Designing a minibinder for an ABM domain protein

A binder must repay the cost of stripping water from the surface it covers. This site, on an ABM domain-containing protein from Actinomycetes, mixes nonpolar side chains, which are favorable to bury, with arginines and backbone groups, which need polar partners once water leaves. The problem is to satisfy both with a chain of 66 residues.

The target sequence is: MSMHETTTLLFRNTMRITDGHMAGFRAAVARAVAFAERHGPQLMVQTFVDEERMLAHSFQLYRDSDAVRAHWRLADPYIREVMEHCRVECFEVFGEPDADVVAGVRSALGDQCVPAFSPRVAGFVRFATAPGA

The starting binder is: SLSKKEDELIDKLADIFYPLYEKLKENPEGFSEFMSFLFDNLSAEMLEELFKKVRKKYGPIYFPLF

Folding the sequences together gives this model.
Amino acid sequence: MSMHETTTLLFRNTMRITDGHMAGFRAAVARAVAFAERHGPQLMVQTFVDEERMLAHSFQLYRDSDAVRAHWRLADPYIREVMEHCRVECFEVFGEPDADVVAGVRSALGDQCVPAFSPRVAGFVRFATAPGA
Amino acid sequence: SLSKKEDELIDKLADIFYPLYEKLKENPEGFSEFMSFLFDNLSAEMLEELFKKVRKKYGPIYFPLF
């Protein structure tokens, strides 16, 4: 088994932005991403918008299920603020999450949408290294 | 499935959870401690039932599971 890349989890959250809320959504996302960068366990958080369709896509990369649980223990007040401007339309988990992570995702979504889980076929994660090492 | 005692415990935990969630900005440490307690002590089935009860009693929640 690959020692690093086989444990990573990628979450994709597709959000329907409420009509008239694009500016509020963008501002709330900026604050949420800044908080995650300072305090969150994610290796990557990227949020993109399709203004014509009023959709957003958030990608979150976790090292493993422990990192997901660490995020869930983190008091993150900015997720509620983001959700004031949108609703979840589709939620996707890529990789092989622990059973309690699967349960947590389902629990968090409730009846909003049914999450999709897609196991890994292949992959890698590359991080910058110091030059000339 | 949950026993009657487990269901009663989860009812109590839901009533502890919601005030912490509602006042997350005011007491982030209390929320984090309670979440740690839940993950350390509840099975996956109990956690699912807990959040189902919270949503039923108090309405939708948007905590950092996303």

All structures and outcomes here are computed from models of the interface, and none is measured. Each trial changes binder positions in the current lead, which at first is the starting design. That design has no reliable predicted placement on the target, so its contacts are unknown.

Trial 1 changes A to I at position 44, R to Q at 55, L to D at 65 and F to L at 66. Predicted binding is about the same. Placement remains uncertain, so the new charge in the tail cannot be judged, and the starting design stays.

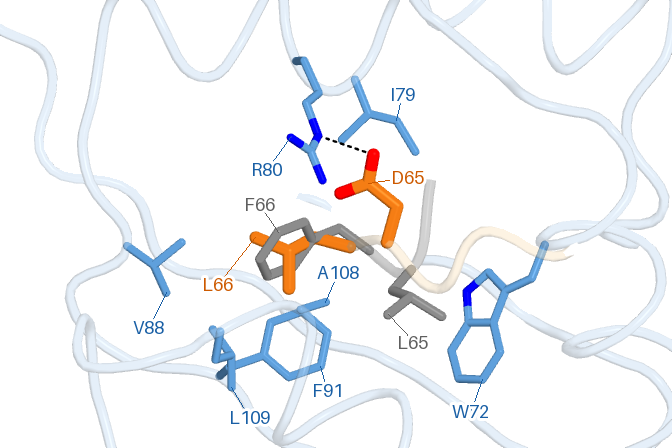
Changes F to L at 66 and L to D at 65, with old side chains gray, new ones orange and target residues, including W72 and F91, blue. Dashes in these pictures mark polar contacts in a single prediction; a bond that most other predictions lack is treated as absent in the text.

Trial 2 changes R to E at position 55 in the third helix and, in the tail, Y to F at 62, L to M at 65 and F to L at 66. The variant is predicted to bind more weakly. No dependable contacts explain why.

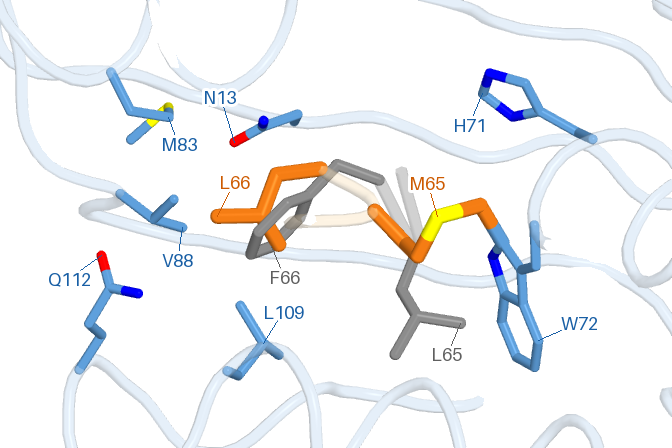
Changes F to L at 66 and L to M at 65, with target W72, M83 and L109.

Trial 3 changes K to S at position 25, F to M at 31, E to M at 48 and L to R at 65. Predicted binding is weaker. Charges move and a ring disappears, but without a settled placement neither can be blamed.

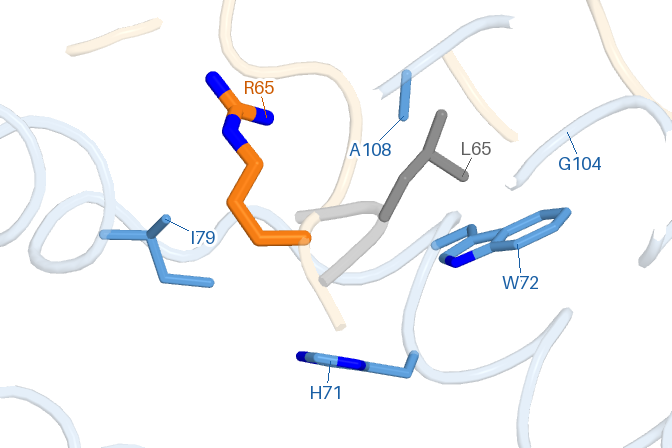
Change L to R at 65, with target W72, I79 and A108.

Trial 4 changes K to N at position 25, F to I at 31, E to P at 48 and R to I at 55. This set weakens predicted binding. Proline may disturb the third helix, though the interface remains unresolved.

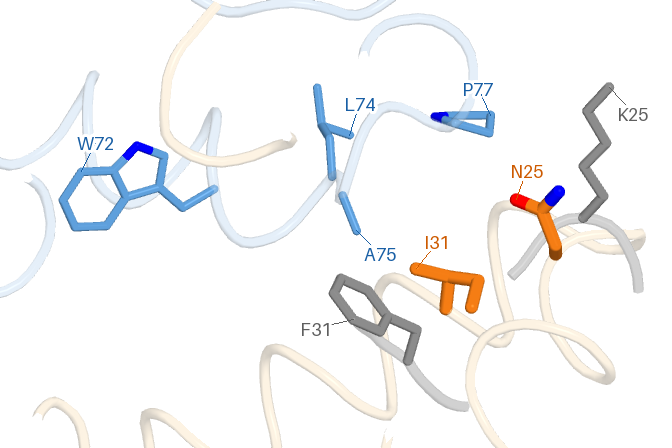
Changes F to I at 31 and K to N at 25, with target L74, A75 and P77.

Trial 5 changes A to I at position 44, E to R at 48, P to S at 64 and F to H at 66. Binding is predicted to be weaker, again without trustworthy contacts. The starting design remains the current lead.

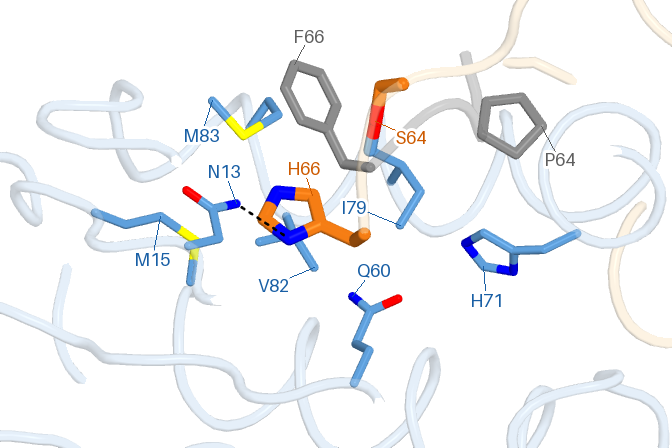
Changes F to H at 66 and P to S at 64, with target M15, Q60 and I79.

Trial 6 changes E to D at position 22 in the first helix and F to Y at 31 in the second. The variant is predicted to bind far more tightly and becomes the current lead. It now has a definite placement: binder D22 forms a salt bridge with target R80, while binder Y31 rests against target L74 and A75 and hydrogen bonds to the backbone of W72. Tyrosine keeps the ring and adds a hydroxyl, which plausibly suits a nonpolar patch edged by backbone. The shorter acid may also help, and the two changes share the credit.

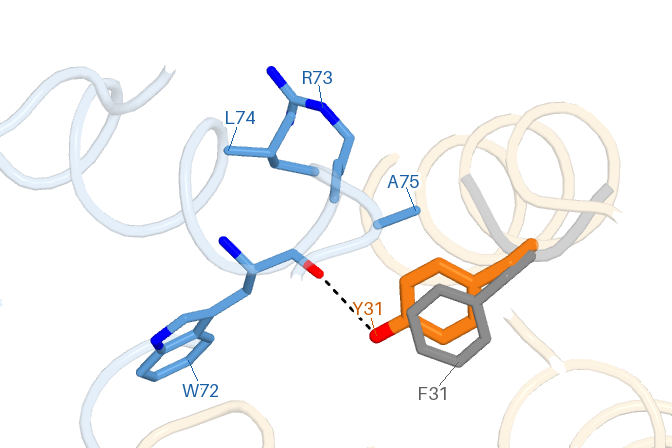
Change F to Y at 31, with target W72, R73, L74 and A75.

Trial 7 changes D to E at position 40, which has no lasting target contact, and F to W at 51, which touches target S107. Predicted binding is far weaker, and the placement becomes unreliable. Both side chains grow, but no contacts reveal which change matters.

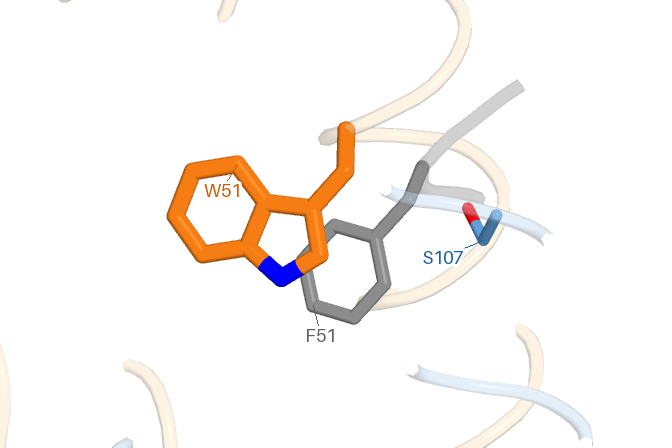
Change F to W at 51, with target S107.

Trial 8 changes K to L at position 25, F to M at 51, R to E at 55 and L to V at 65. On the target, the lysine touches P77 and pairs with E81, the phenylalanine meets S107, the arginine bonds to the S107 backbone, and the leucine lies against F91, A108 and L109. The variant is predicted to bind far more weakly and has no clear placement. Lost polar links may contribute, since leucine cannot form a salt bridge and glutamate cannot replace arginine as a hydrogen bond donor.

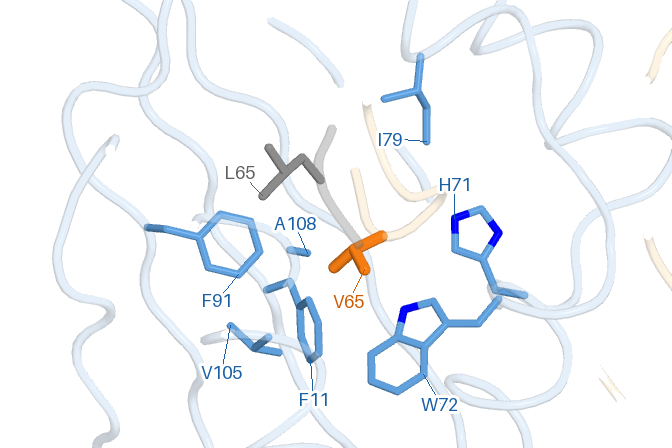
Change L to V at 65, with target F91, V105 and A108.

Trial 9 changes L to P at position 24, beside target A75 and P77, and P to A at 64, against target W72, G104 and A108. Predicted binding is essentially unchanged, and the current lead stays. Binder P24 keeps the leucine's partners, whereas A64 retains only target W72. Gains elsewhere, such as binder F63 reaching target G104, may compensate.

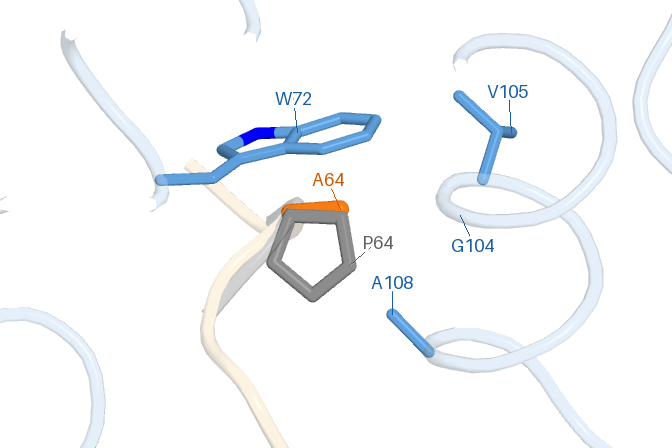
Change P to A at 64, with target W72, G104 and A108.

Trial 10 changes K to N at position 23, which has no persistent target partner, and again P to A at 64. The design is predicted to bind more weakly. Binder A64 loses target G104 and A108 as before. The difference from trial 9 suggests that proline at 24 helps or asparagine at 23 hurts, but the contacts do not decide.

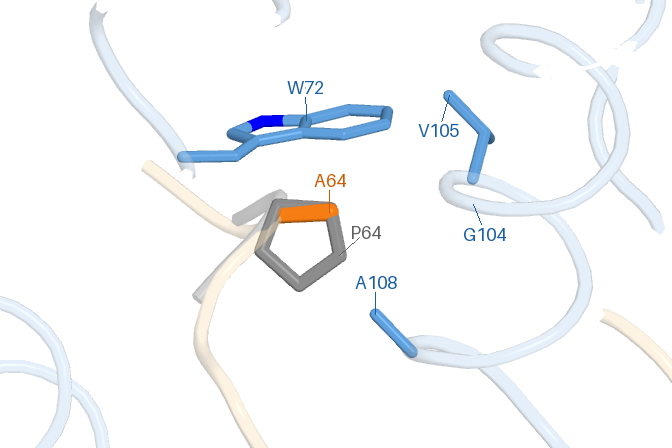
Change P to A at 64, with target W72, G104, V105 and A108.

Trial 11 changes L to I at position 24, M to F at 35, F to Y at 39 and L to V at 65. Positions 35 and 39 flank target W72, while the leucines touch the patches around target P77 and F91. Predicted binding is far weaker, with no dependable placement. The substitutions are chemically mild, so altered shape may be the trouble.

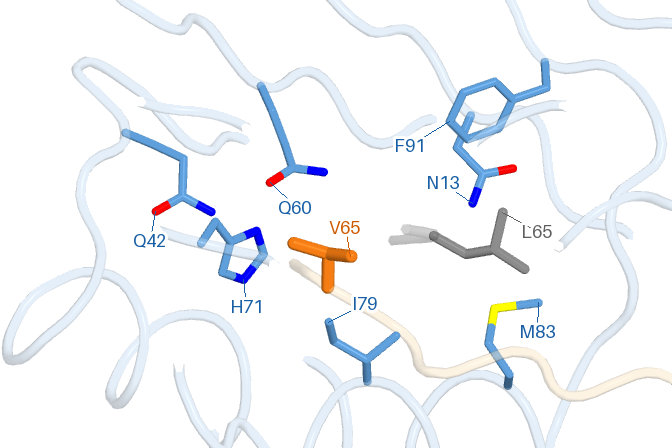
Change L to V at 65, overlaid on the earlier design's placement, with target I79, M83 and F91.

Trial 12 changes A to V at position 44, F to Y at 63, L to A at 65 and F to A at 66. In that order, the old residues touch target A99 and D100, W72, the F91 patch, and a cluster of V29, A32, V33, I79 and V82. The variant is predicted to bind far more weakly and cannot be placed reliably. Alanines in the tail probably leave nonpolar space unfilled, although the other changes may contribute.

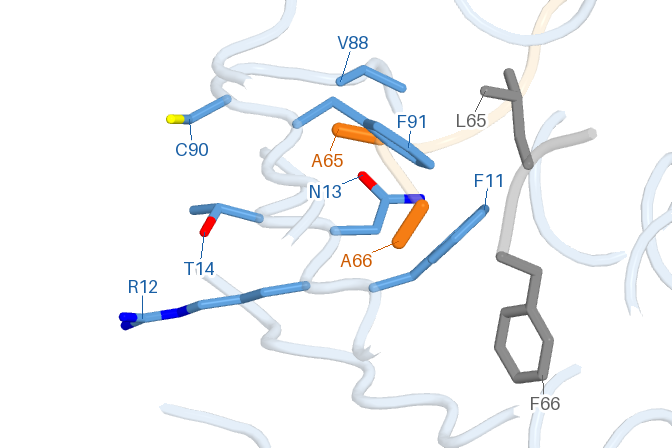
Changes F to A at 66 and L to A at 65, overlaid on the earlier design's placement, with target N13, V88 and F91.

Trial 13 changes L to P at position 24, L to V at 42, F to W at 51 and I to F at 61. Position 24 touches target A75 and P77, 42 has no regular partner, 51 meets target S107, and 61 meets target A108. Predicted binding is stronger, and all four changes enter the current lead. Binder F61 spans target S107 and A108, W51 stays on target S107, and binder R55 gains a hydrogen bond to the target's A108 backbone. Broad rings may cover these small residues well, though no change is isolated. Tryptophan at 51 also appears in trial 7, so that loss may reflect glutamate at 40 or the different surroundings.

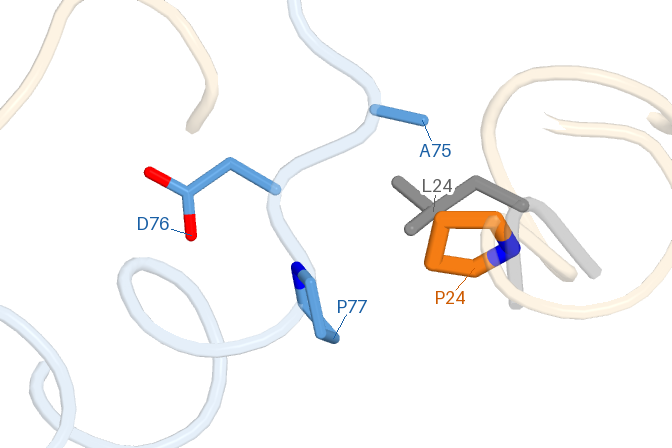
Change L to P at 24, with target A75, D76 and P77.

Trial 14 changes S to G at position 32, which grazes target R73, and W to F at 51, on target S107. Binding is predicted to be far weaker. Both positions keep their contacts, but binder M35 leaves target W72 and binder S36 loses its hydrogen bond to target R73. Since phenylalanine at 51 serves in the previous lead, glycine loosening the second helix is a plausible cause, though the smaller ring may also matter.

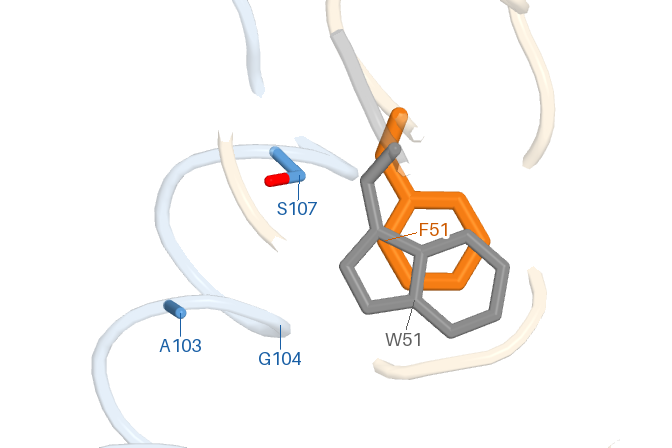
Change W to F at 51, with target A103, G104 and S107.

Trial 15 changes Y to S at position 31, F to L at 61, F to L at 63 and P to Y at 64. The old tyrosine lies along target W72 to A75, and the tail residues cover target W72, G104, S107 and A108. The variant is predicted to bind far more weakly. Binder S31, L61 and L63 make only glancing contact. Losing their rings probably outweighs a new hydrogen bond from the backbone of binder Y64 to target W72.

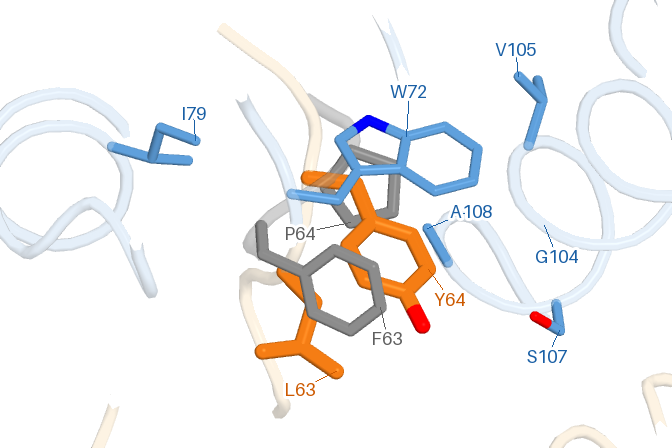
Changes P to Y at 64 and F to L at 63, with target W72, G104 and A108.

Trial 16 changes E to V at position 48, against target A103, and F to I at 63, against target W72. Predicted binding becomes far weaker. Both contacts survive, so they do not explain the size of the loss. Side chains that branch near the backbone may shift the binder, consistent with its S36 losing target R73 and its F66 losing target V29.

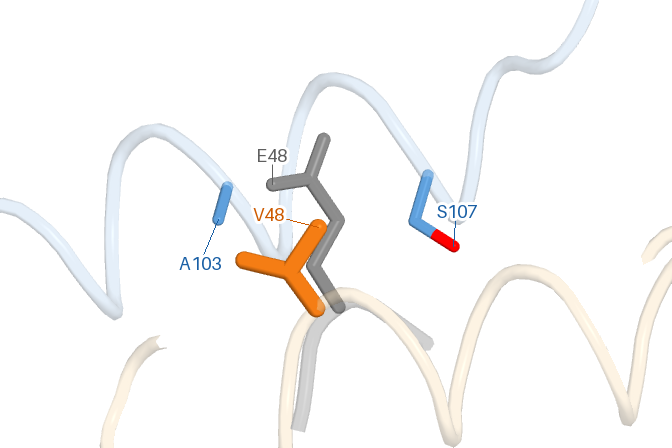
Change E to V at 48, with target A103 and S107.

Trial 17 changes D to P at position 22, the salt bridge partner of target R80, and F to I at 39, which lies on target R69, W72 and R73. Predicted binding is weaker, and the binder sits differently. Its P22 reaches target R80 through a backbone hydrogen bond, while I39 moves to target R31, A34, F35 and Y78. The acid, the ring or both probably help hold the lead's orientation.

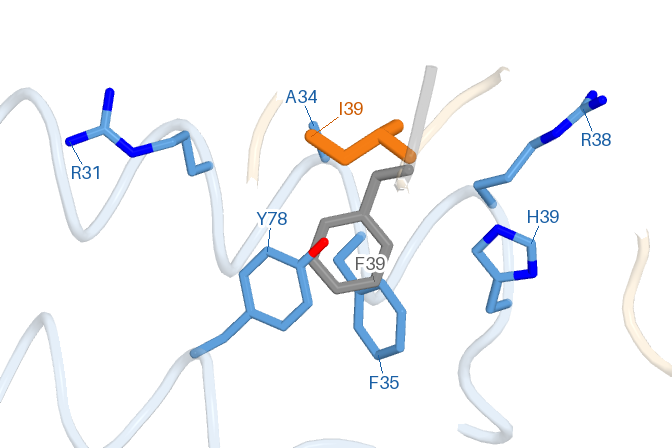
Change F to I at 39, with the old binder overlaid on the new placement near target R31, F35 and Y78.

Trial 18 changes F to Y at position 39, E to D at 48, R to I at 55 and Y to F at 62. On the target, the old residues respectively meet the W72 patch, A103, the backbone of S107 and A108, and R80 with M83. The design is predicted to bind far more weakly. It shifts, with binder Y39 bonding to the target's L74 backbone and binder D48 pairing with target R73. These links apparently fail to replace the hydrogen bonds lost at binder positions 31 and 55.

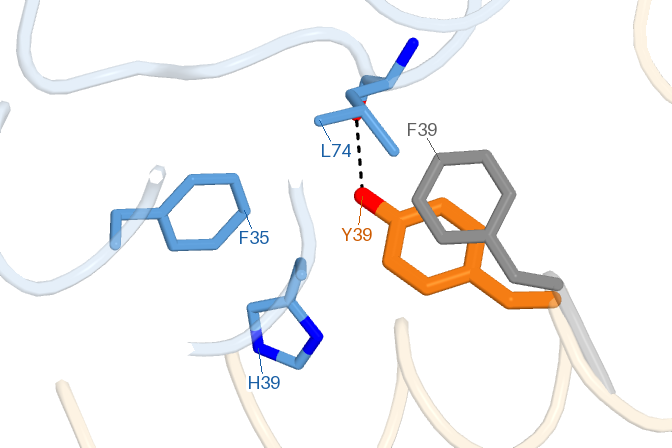
Change F to Y at 39, with the old binder overlaid on the new placement near target F35, H39 and L74.

Trial 19 changes P to A at position 24, on target A75 and P77, and F to M at 39, on target R69, W72 and R73. Predicted binding is weaker. Methionine keeps the ring's partners, but alanine only brushes target A75. Reduced coverage at 24 and greater flexibility at 39 are both plausible costs.

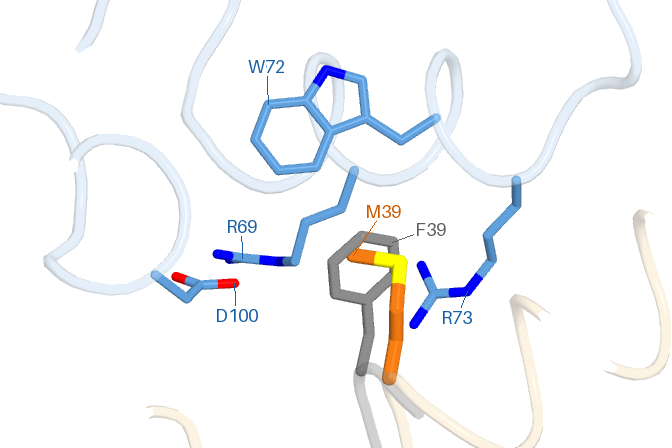
Change F to M at 39, with target R69, W72 and R73.

The best design comes from trial 13. It carries D22, P24, Y31, V42, W51 and F61, has a confidently modelled interface, and is predicted to bind far more tightly than the start.

Its sequence is: SLSKKEDELIDKLADIFYPLYDKPKENPEGYSEFMSFLFDNVSAEMLEELWKKVRKKYGPFYFPLF

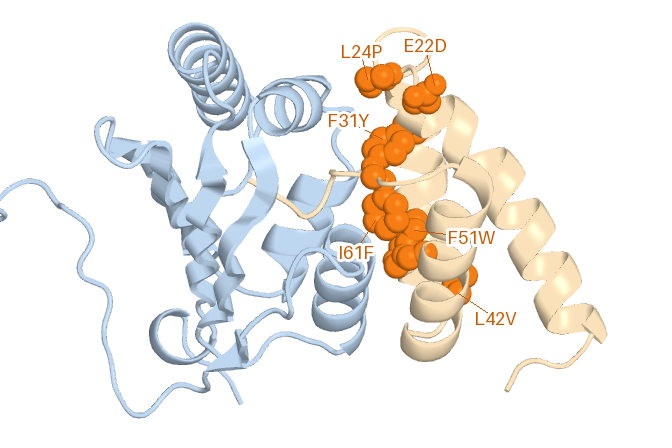
The final complex, with the target pale blue, the binder pale orange and side chains that differ from the start as orange spheres.

For this target, the predictions favor nonpolar coverage held in register by polar links, although the evidence comes from grouped changes. Along target R69 to R80, they favor a binder with an acid at 22, proline or leucine at 24, tyrosine at 31 to combine packing with a hydrogen bond, methionine at 35 and phenylalanine at 39. Around target S107 and A108, they favor broad rings at binder positions 51 and 61 and an arginine at 55 that bonds to the backbone. In the binder's tail, they favor rings at 62 and 63, leucine at 65 against target F91, and phenylalanine at 66 in the cluster around target V29 and I79.

The predictions disfavor combinations that shrink these nonpolar side chains, remove the polar links or put glycine in the second helix. Even a new hydrogen bond or salt bridge can accompany weaker predicted binding when the existing contacts are lost.